A tyrosine on a strand of the target lies between a largely hydrophobic helical patch and a charged loop, and together they form the site examined here. The target is the putative alternative sigma factor RpoH from Clostridia, possibly a single domain of it.

Target sequence: MNINIKKRVERDLKEYPFLLIAVDAGGLGYPTRYDIVKDVKHPSDVKESFVENCAINEEENKMKVDKITRALELIDPIAKDIIEECYFRCIYNQEQIRKKLLMSDTKYYRIKNDAIRKIAISLGYL

Starting design, a two-helix minibinder of 69 residues: NDEADELIAYILEEAYKILKKIARAIKRSKSPTRRKVLYRLARNVVNNAVRLIRQVRRRKREEEEAAAQ

Here is the predicted structure of the unmutated complex.
Amino acid sequence: MNINIKKRVERDLKEYPFLLIAVDAGGLGYPTRYDIVKDVKHPSDVKESFVENCAINEEENKMKVDKITRALELIDPIAKDIIEECYFRCIYNQEQIRKKLLMSDTKYYRIKNDAIRKIAISLGYL
Amino acid sequence: NDEADELIAYILEEAYKILKKIARAIKRSKSPTRRKVLYRLARNVVNNAVRLIRQVRRRKREEEEAAAQ
């Protein structure tokens, strides 16, 4: 799988929880970032932690969310767990997630990459 | 008028706005898959707000210590 396609899928997966707010709540705007700035040195660092986007591309966002949701429902539960830990929770690094799921490196990355490929197909990138 | 207190109020208000939108999305969603993701996002919002508040308080203490020298 092309590395640019993989990076695009990874970005879409990281954005997916926030797009759910826009699509399922039906409201105006949604956060595109809510990551904690590691070190608050100026008051503006706090305000930059709450960047909000307008839902200008409502139909595109709805289609993307629906395609990712369908792919998550169709992949194996262990693959779904890996995707959720890597992209939705973002608490643990890869080694910590692998150990939590009791997997070898080879099995972990095979399942993860296969799941990303299936999501890429659902999104029409492949 | 304390800058730290104003930033903390801002963090709490912004987090509250996001949590209200998440709650509405959960209520309207017919997908257990989407609701699970939204619940986890809500927990992340709370945790991140707490961490931001702690950083604001740490910065204030460091400024007070510097001013006392």

All structures and outcomes are computed predictions, unconfirmed by experiment. Every edited position belongs to the binder.

## Step 1: positions 45, 48 and 59

The edits, all in helix 2, are V to T at position 45, N to K at 48 and R to Q at 59. The first two original residues contact target Y34, and the third reaches target V40 and K41. Built from the starting design, the variant is predicted to be much the weaker binder. It has no reliable modelled placement, so contacts cannot explain the loss.

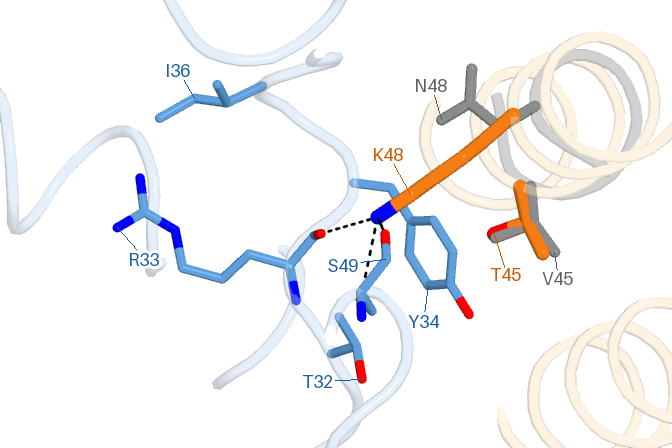
N to K at 48 and V to T at 45, with old side chains gray, new ones orange, and target residues including Y34, I36 and S49 blue. Dashes in these pictures mark polar contacts in a single prediction; the text counts only contacts that most of the models share.

## Step 2: position 37

V to T at position 37 alters a helix 2 residue nestled among target Y16, P17, L20 and F88. By the model's reckoning, the variant binds far more weakly than the starting design. No dependable pose emerges. Threonine nearly matches valine in shape, so the likely cost is burying a hydroxyl in a hydrophobic pocket.

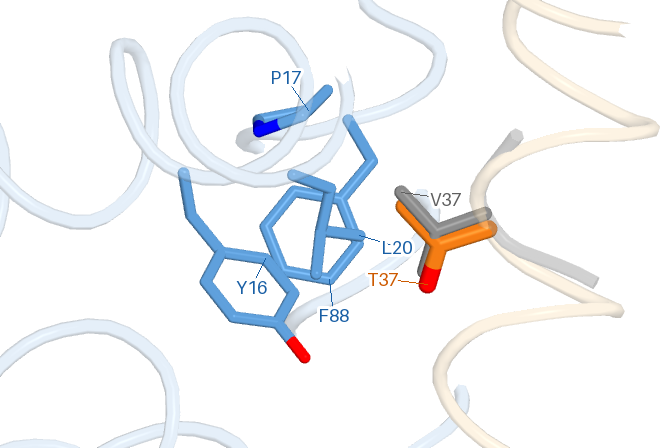
V to T at 37, with target Y16, P17, L20 and F88.

## Step 3: positions 28, 51 and 59

This step makes R to K at position 28, R to W at 51 and R to A at 59. On the target, these arginines respectively hydrogen-bond to the D24 backbone, graze I36 and contact V40 and K41. Predicted binding is far looser than at the start. The placement is uncertain, and no single edit can be blamed.

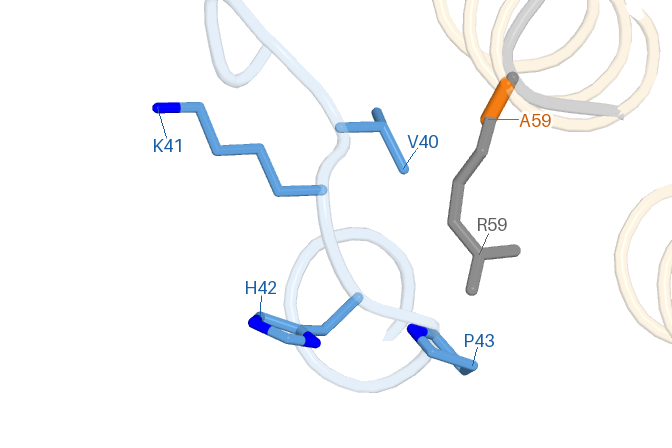
R to A at 59, overlaid on the earlier pose, with target V40, K41, H42 and P43.

## Step 4: positions 38, 41 and 45

Helix 2 receives L to M at position 38, L to I at 41 and V to W at 45. The leucines cover target P17, F18, L20 and I21, and the valine meets target Y34. The computed outcome against the starting design is a large loss. The binder shifts, and positions 41 and 45 leave target F18 and Y34, suggesting that the new shapes fit poorly.

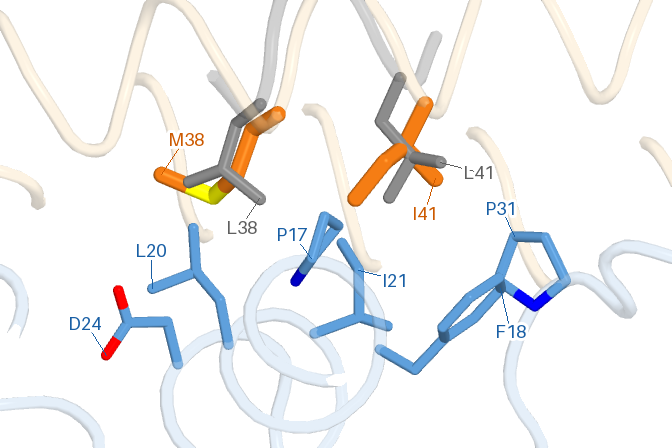
L to I at 41 and L to M at 38, with target P17, F18, L20 and I21.

## Step 5: positions 17, 36 and 40

The edits are K to R at positions 17 and 36, and R to Y at 40. Binder K17 has no regular partner, K36 pairs with target E84, and R40 lies against target R89. Binding would probably be improved, and all three edits carry forward. Binder R17 grazes target Y30, R36 keeps the salt bridge, and Y40 rests on target E84, F88 and R89. Replacing charge repulsion with aromatic packing plausibly helps.

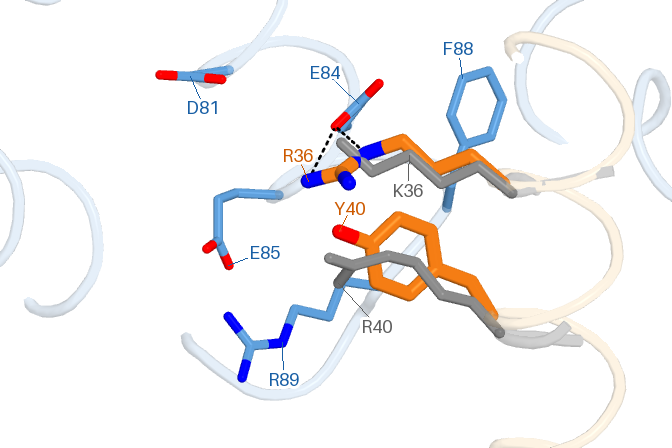
R to Y at 40 and K to R at 36, with target E84, F88 and R89.

## Step 6: positions 9, 48 and 59

A to R at position 9 accompanies N to K at 48 and R to Q at 59. Of these, only N48 now consistently touches the target, at Y34 and D35. The set is predicted to be roughly neutral for binding and is not kept. Binder K48 hydrogen-bonds to the target D35 backbone and Q59 to target D39, apparently without net benefit.

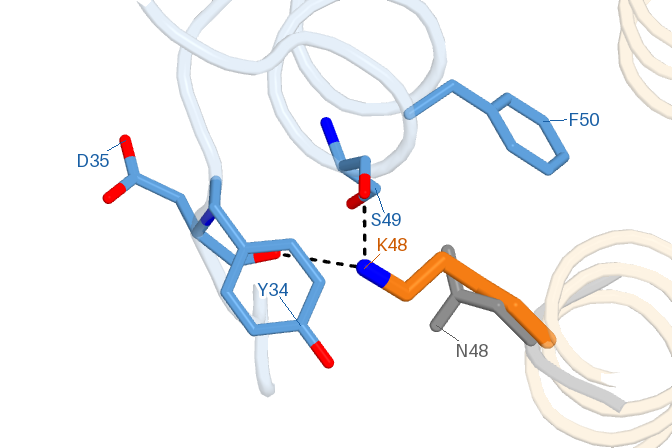
N to K at 48, with the old binder overlaid on the new pose beside target Y34, D35, S49 and F50.

## Step 7: positions 22, 43 and 48

The edits are I to L at position 22, R to V at 43 and N to Y at 48. The old residues respectively neighbor target I21, R89, and Y34 with D35. The variant is predicted to bind more weakly than the best design so far. Binder L22 keeps its contact, V43 has none, and Y48 trades its partners for target S49. The ring may be too bulky there.

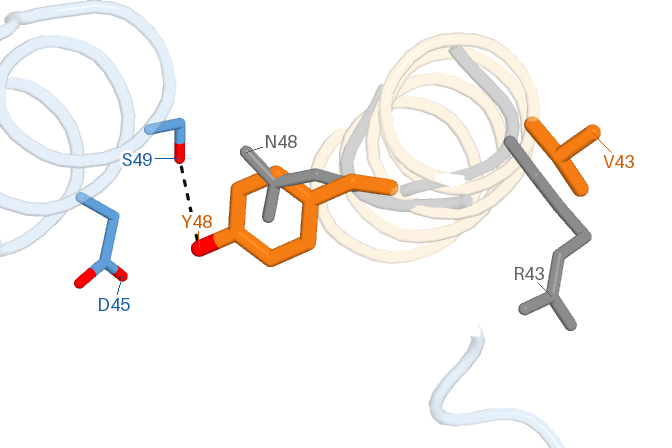
N to Y at 48 and R to V at 43, with the old binder overlaid on the new pose beside target D45 and S49.

## Step 8: positions 21, 34 and 43

K to Q at position 21 joins R to E at 34 and 43. Binder K21 only brushes the target, R34 engages target L20, D24, D66 and T69, and R43 sits near target R89. The model rates the variant about as good a binder as the best design so far, which stays. Binder E43 pairs with target R89, while E34 still bonds to target T69 but faces acidic D66. These charge effects may cancel.

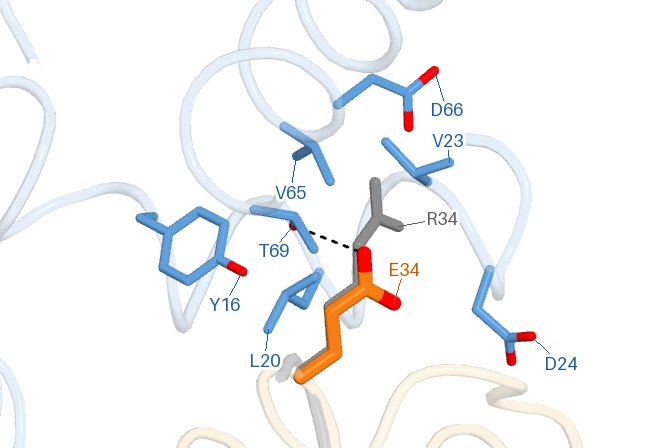
R to E at 34, with target L20, D24, D66 and T69.

## Step 9: positions 26, 43, 45 and 60

The edits are I to R at position 26, R to E at 43, V to T at 45 and K to A at 60. Binder R43 faces target R89, V45 rests on target Y34, and the others lack stable contacts. The variant is predicted to bind more tightly, and all four edits carry forward. Binder E43 forms a salt bridge with target R89, and T45 adds a hydrogen bond to target Y34. Both plausibly contribute, though neither is isolated.

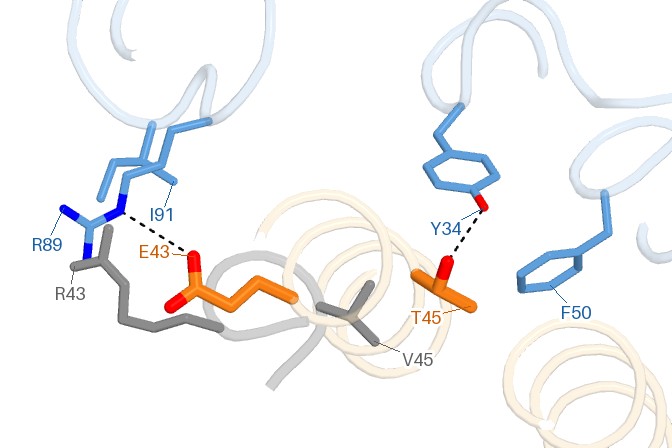
V to T at 45 and R to E at 43, with target Y34, F50, R89 and I91.

## Step 10: position 22

I to V at position 22 shortens a helix 1 side chain lying against target I21. Compared with the best design so far, the computed outcome is a wash, and isoleucine stays. Valine keeps the contact, so the extra methyl group seems dispensable.

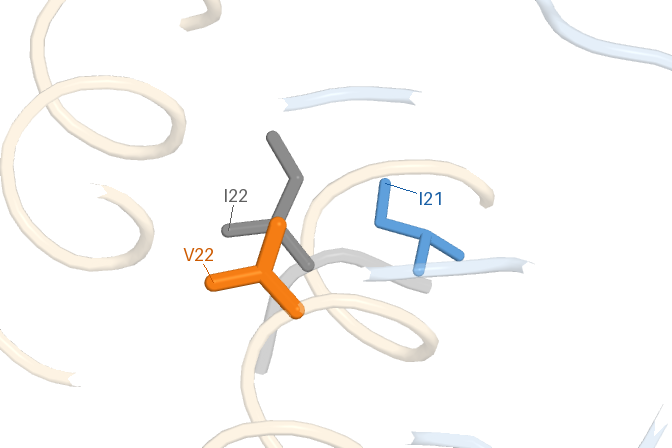
I to V at 22, with target I21.

## Step 11: positions 40, 44, 52 and 56

Helix 2 receives Y to Q at position 40, N to M at 44, L to P at 52 and V to L at 56. The first two original residues share target F88, and the other two share target V40. Binding would probably be compromised. The pose moves, position 44 loses its hydrogen bond to the target F88 backbone, and positions 52 and 56 largely disengage. Proline may distort the helix.

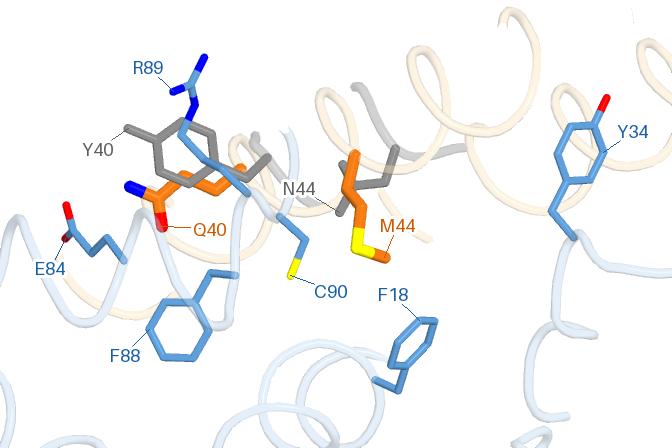
Y to Q at 40 and N to M at 44, with target F18, E84, F88 and R89.

## Step 12: positions 14, 36 and 51

The edits are E to L at position 14, R to F at 36 and R to P at 51. On the target, the old residues respectively touch V46 and F50, pair with E84, and bond to the backbone of Y34 and V37. The set is a large predicted setback for binding. Binder L14 retains target F50, but F36 and P51 lose their partners. Lost polar contacts and a helical proline are both plausible causes.

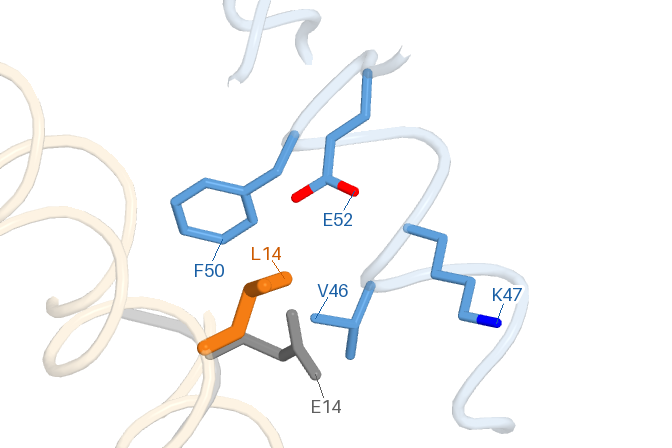
E to L at 14, with target V46, K47, F50 and E52.

## Step 13: positions 7, 38 and 44

L to R at position 7 accompanies L to S at 38 and N to S at 44. The old residues respectively contact target K41 through P43, L20, and Y34 with F88. The variant is predicted to be far weaker than the best design so far. In a shifted pose, binder R7 meets target D39 and the serines make little contact, probably because they are too short.

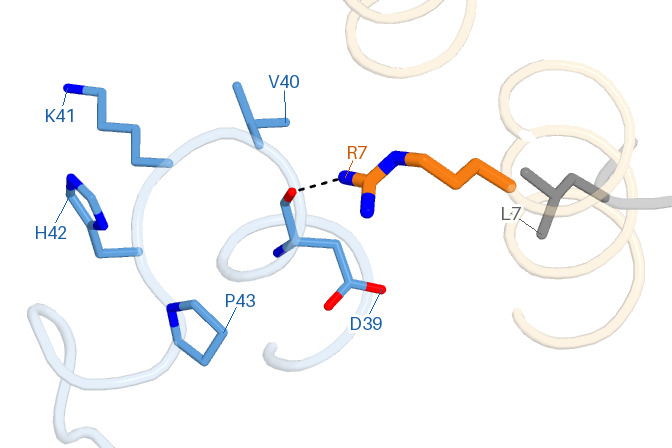
L to R at 7, with target D39 through P43.

## Step 14: positions 14, 31 and 48

The edits are E to W at position 14, S to N at loop position 31 and N to F at 48. Binder E14 and N48 both adjoin target F50, and S31 bonds to target E73. By the model's reckoning, the variant is weaker than the best design so far. Binder N31 keeps its bond, but both new rings move to target Y30 and P31, suggesting that their bulk displaces the binder.

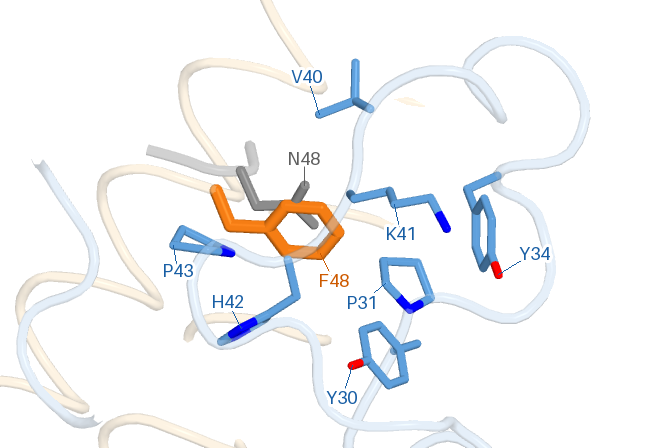
N to F at 48, with target Y30, P31, Y34 and V40 through P43.

## Step 15: position 59

R to Q at position 59 replaces a helix 2 residue that pairs with target D39 and bonds to the target V40 backbone. Predicted binding is tighter, and the edit carries forward. Glutamine keeps only the backbone bond, while binder E14 gains a salt bridge with target K47. Local contacts do not explain the gain. The edit also appears in steps 1 and 6, where its effect may be masked or depend on context.

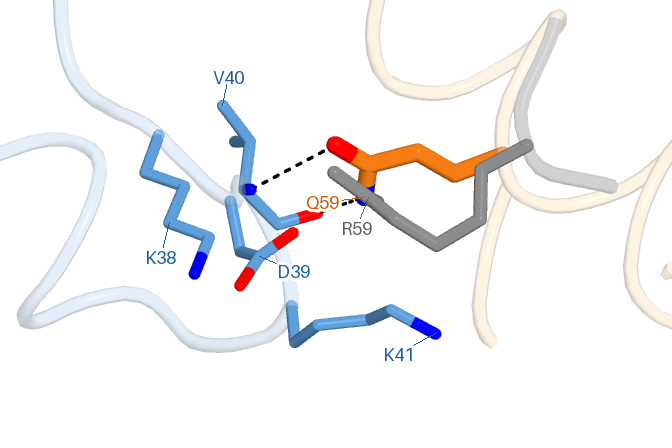
R to Q at 59, with target K38, D39, V40 and K41.

## Step 16: positions 7, 10 and 34

The edits are L to W at position 7, Y to I at 10 and R to A at 34. Binder L7 and Y10 share target P43 and V46, while R34 engages target L20, D66 and T69. The computed outcome against the best design so far is a loss. Binder W7 and I10 retain most contacts, but A34 reaches only target L20, so its lost polar bonds may be responsible.

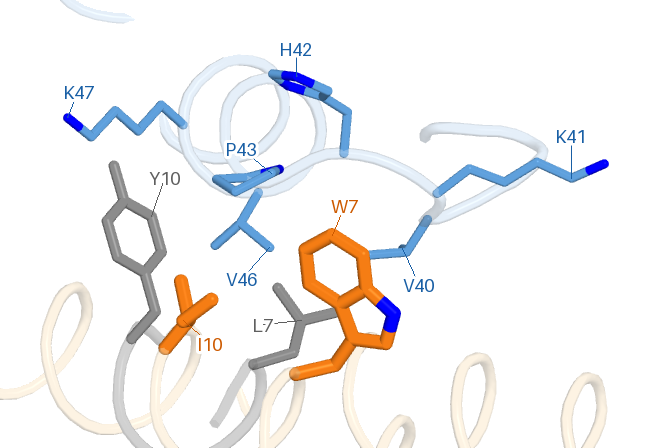
L to W at 7 and Y to I at 10, with target V40 through P43, V46 and K47.

## The resulting design

The overall best design comes from step 15 and includes the edits of steps 5 and 9. It is predicted to bind far better than the start, with a confidently modelled interface.

Final sequence: NDEADELIAYILEEAYRILKKIARARKRSKSPTRRRVLYYLAENTVNNAVRLIRQVRRQAREEEEAAAQ

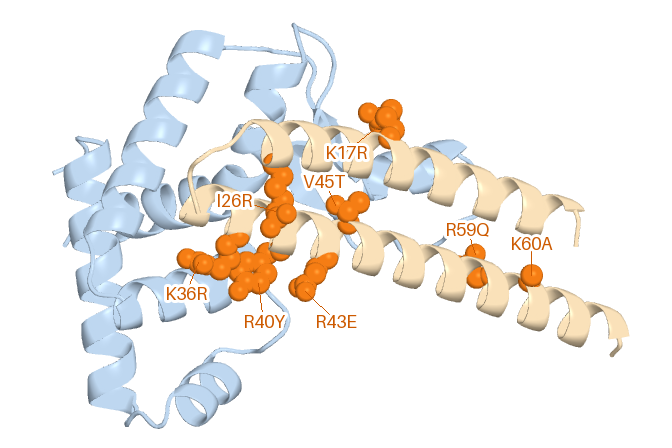
The final complex, with the target pale blue, the binder pale orange and side chains that differ from the start as orange spheres.

The predictions favor a hydrophobic center on helix 2, with binder V37, L38 and L41 covering the target patch around P17 and L20. The evidence is clearest for V37. Binder L7, Y10, I18 and L52 extend the packing, and position 22 accepts isoleucine or valine.

Near target E84 and R89, the favored binder combination is R36, aromatic Y40 and acidic E43. Around target Y34 it is compact, polar N44, T45 and N48. Glutamine is preferred to arginine at binder position 59, and position 34 appears to suit a side chain that can hydrogen-bond to target T69.

The predictions argue against a polar residue at binder position 37. Less firmly, because those edits come in groups, they disfavor aromatic rings at 45 or 48, proline in helix 2, and very short side chains at 34, 38 or 44.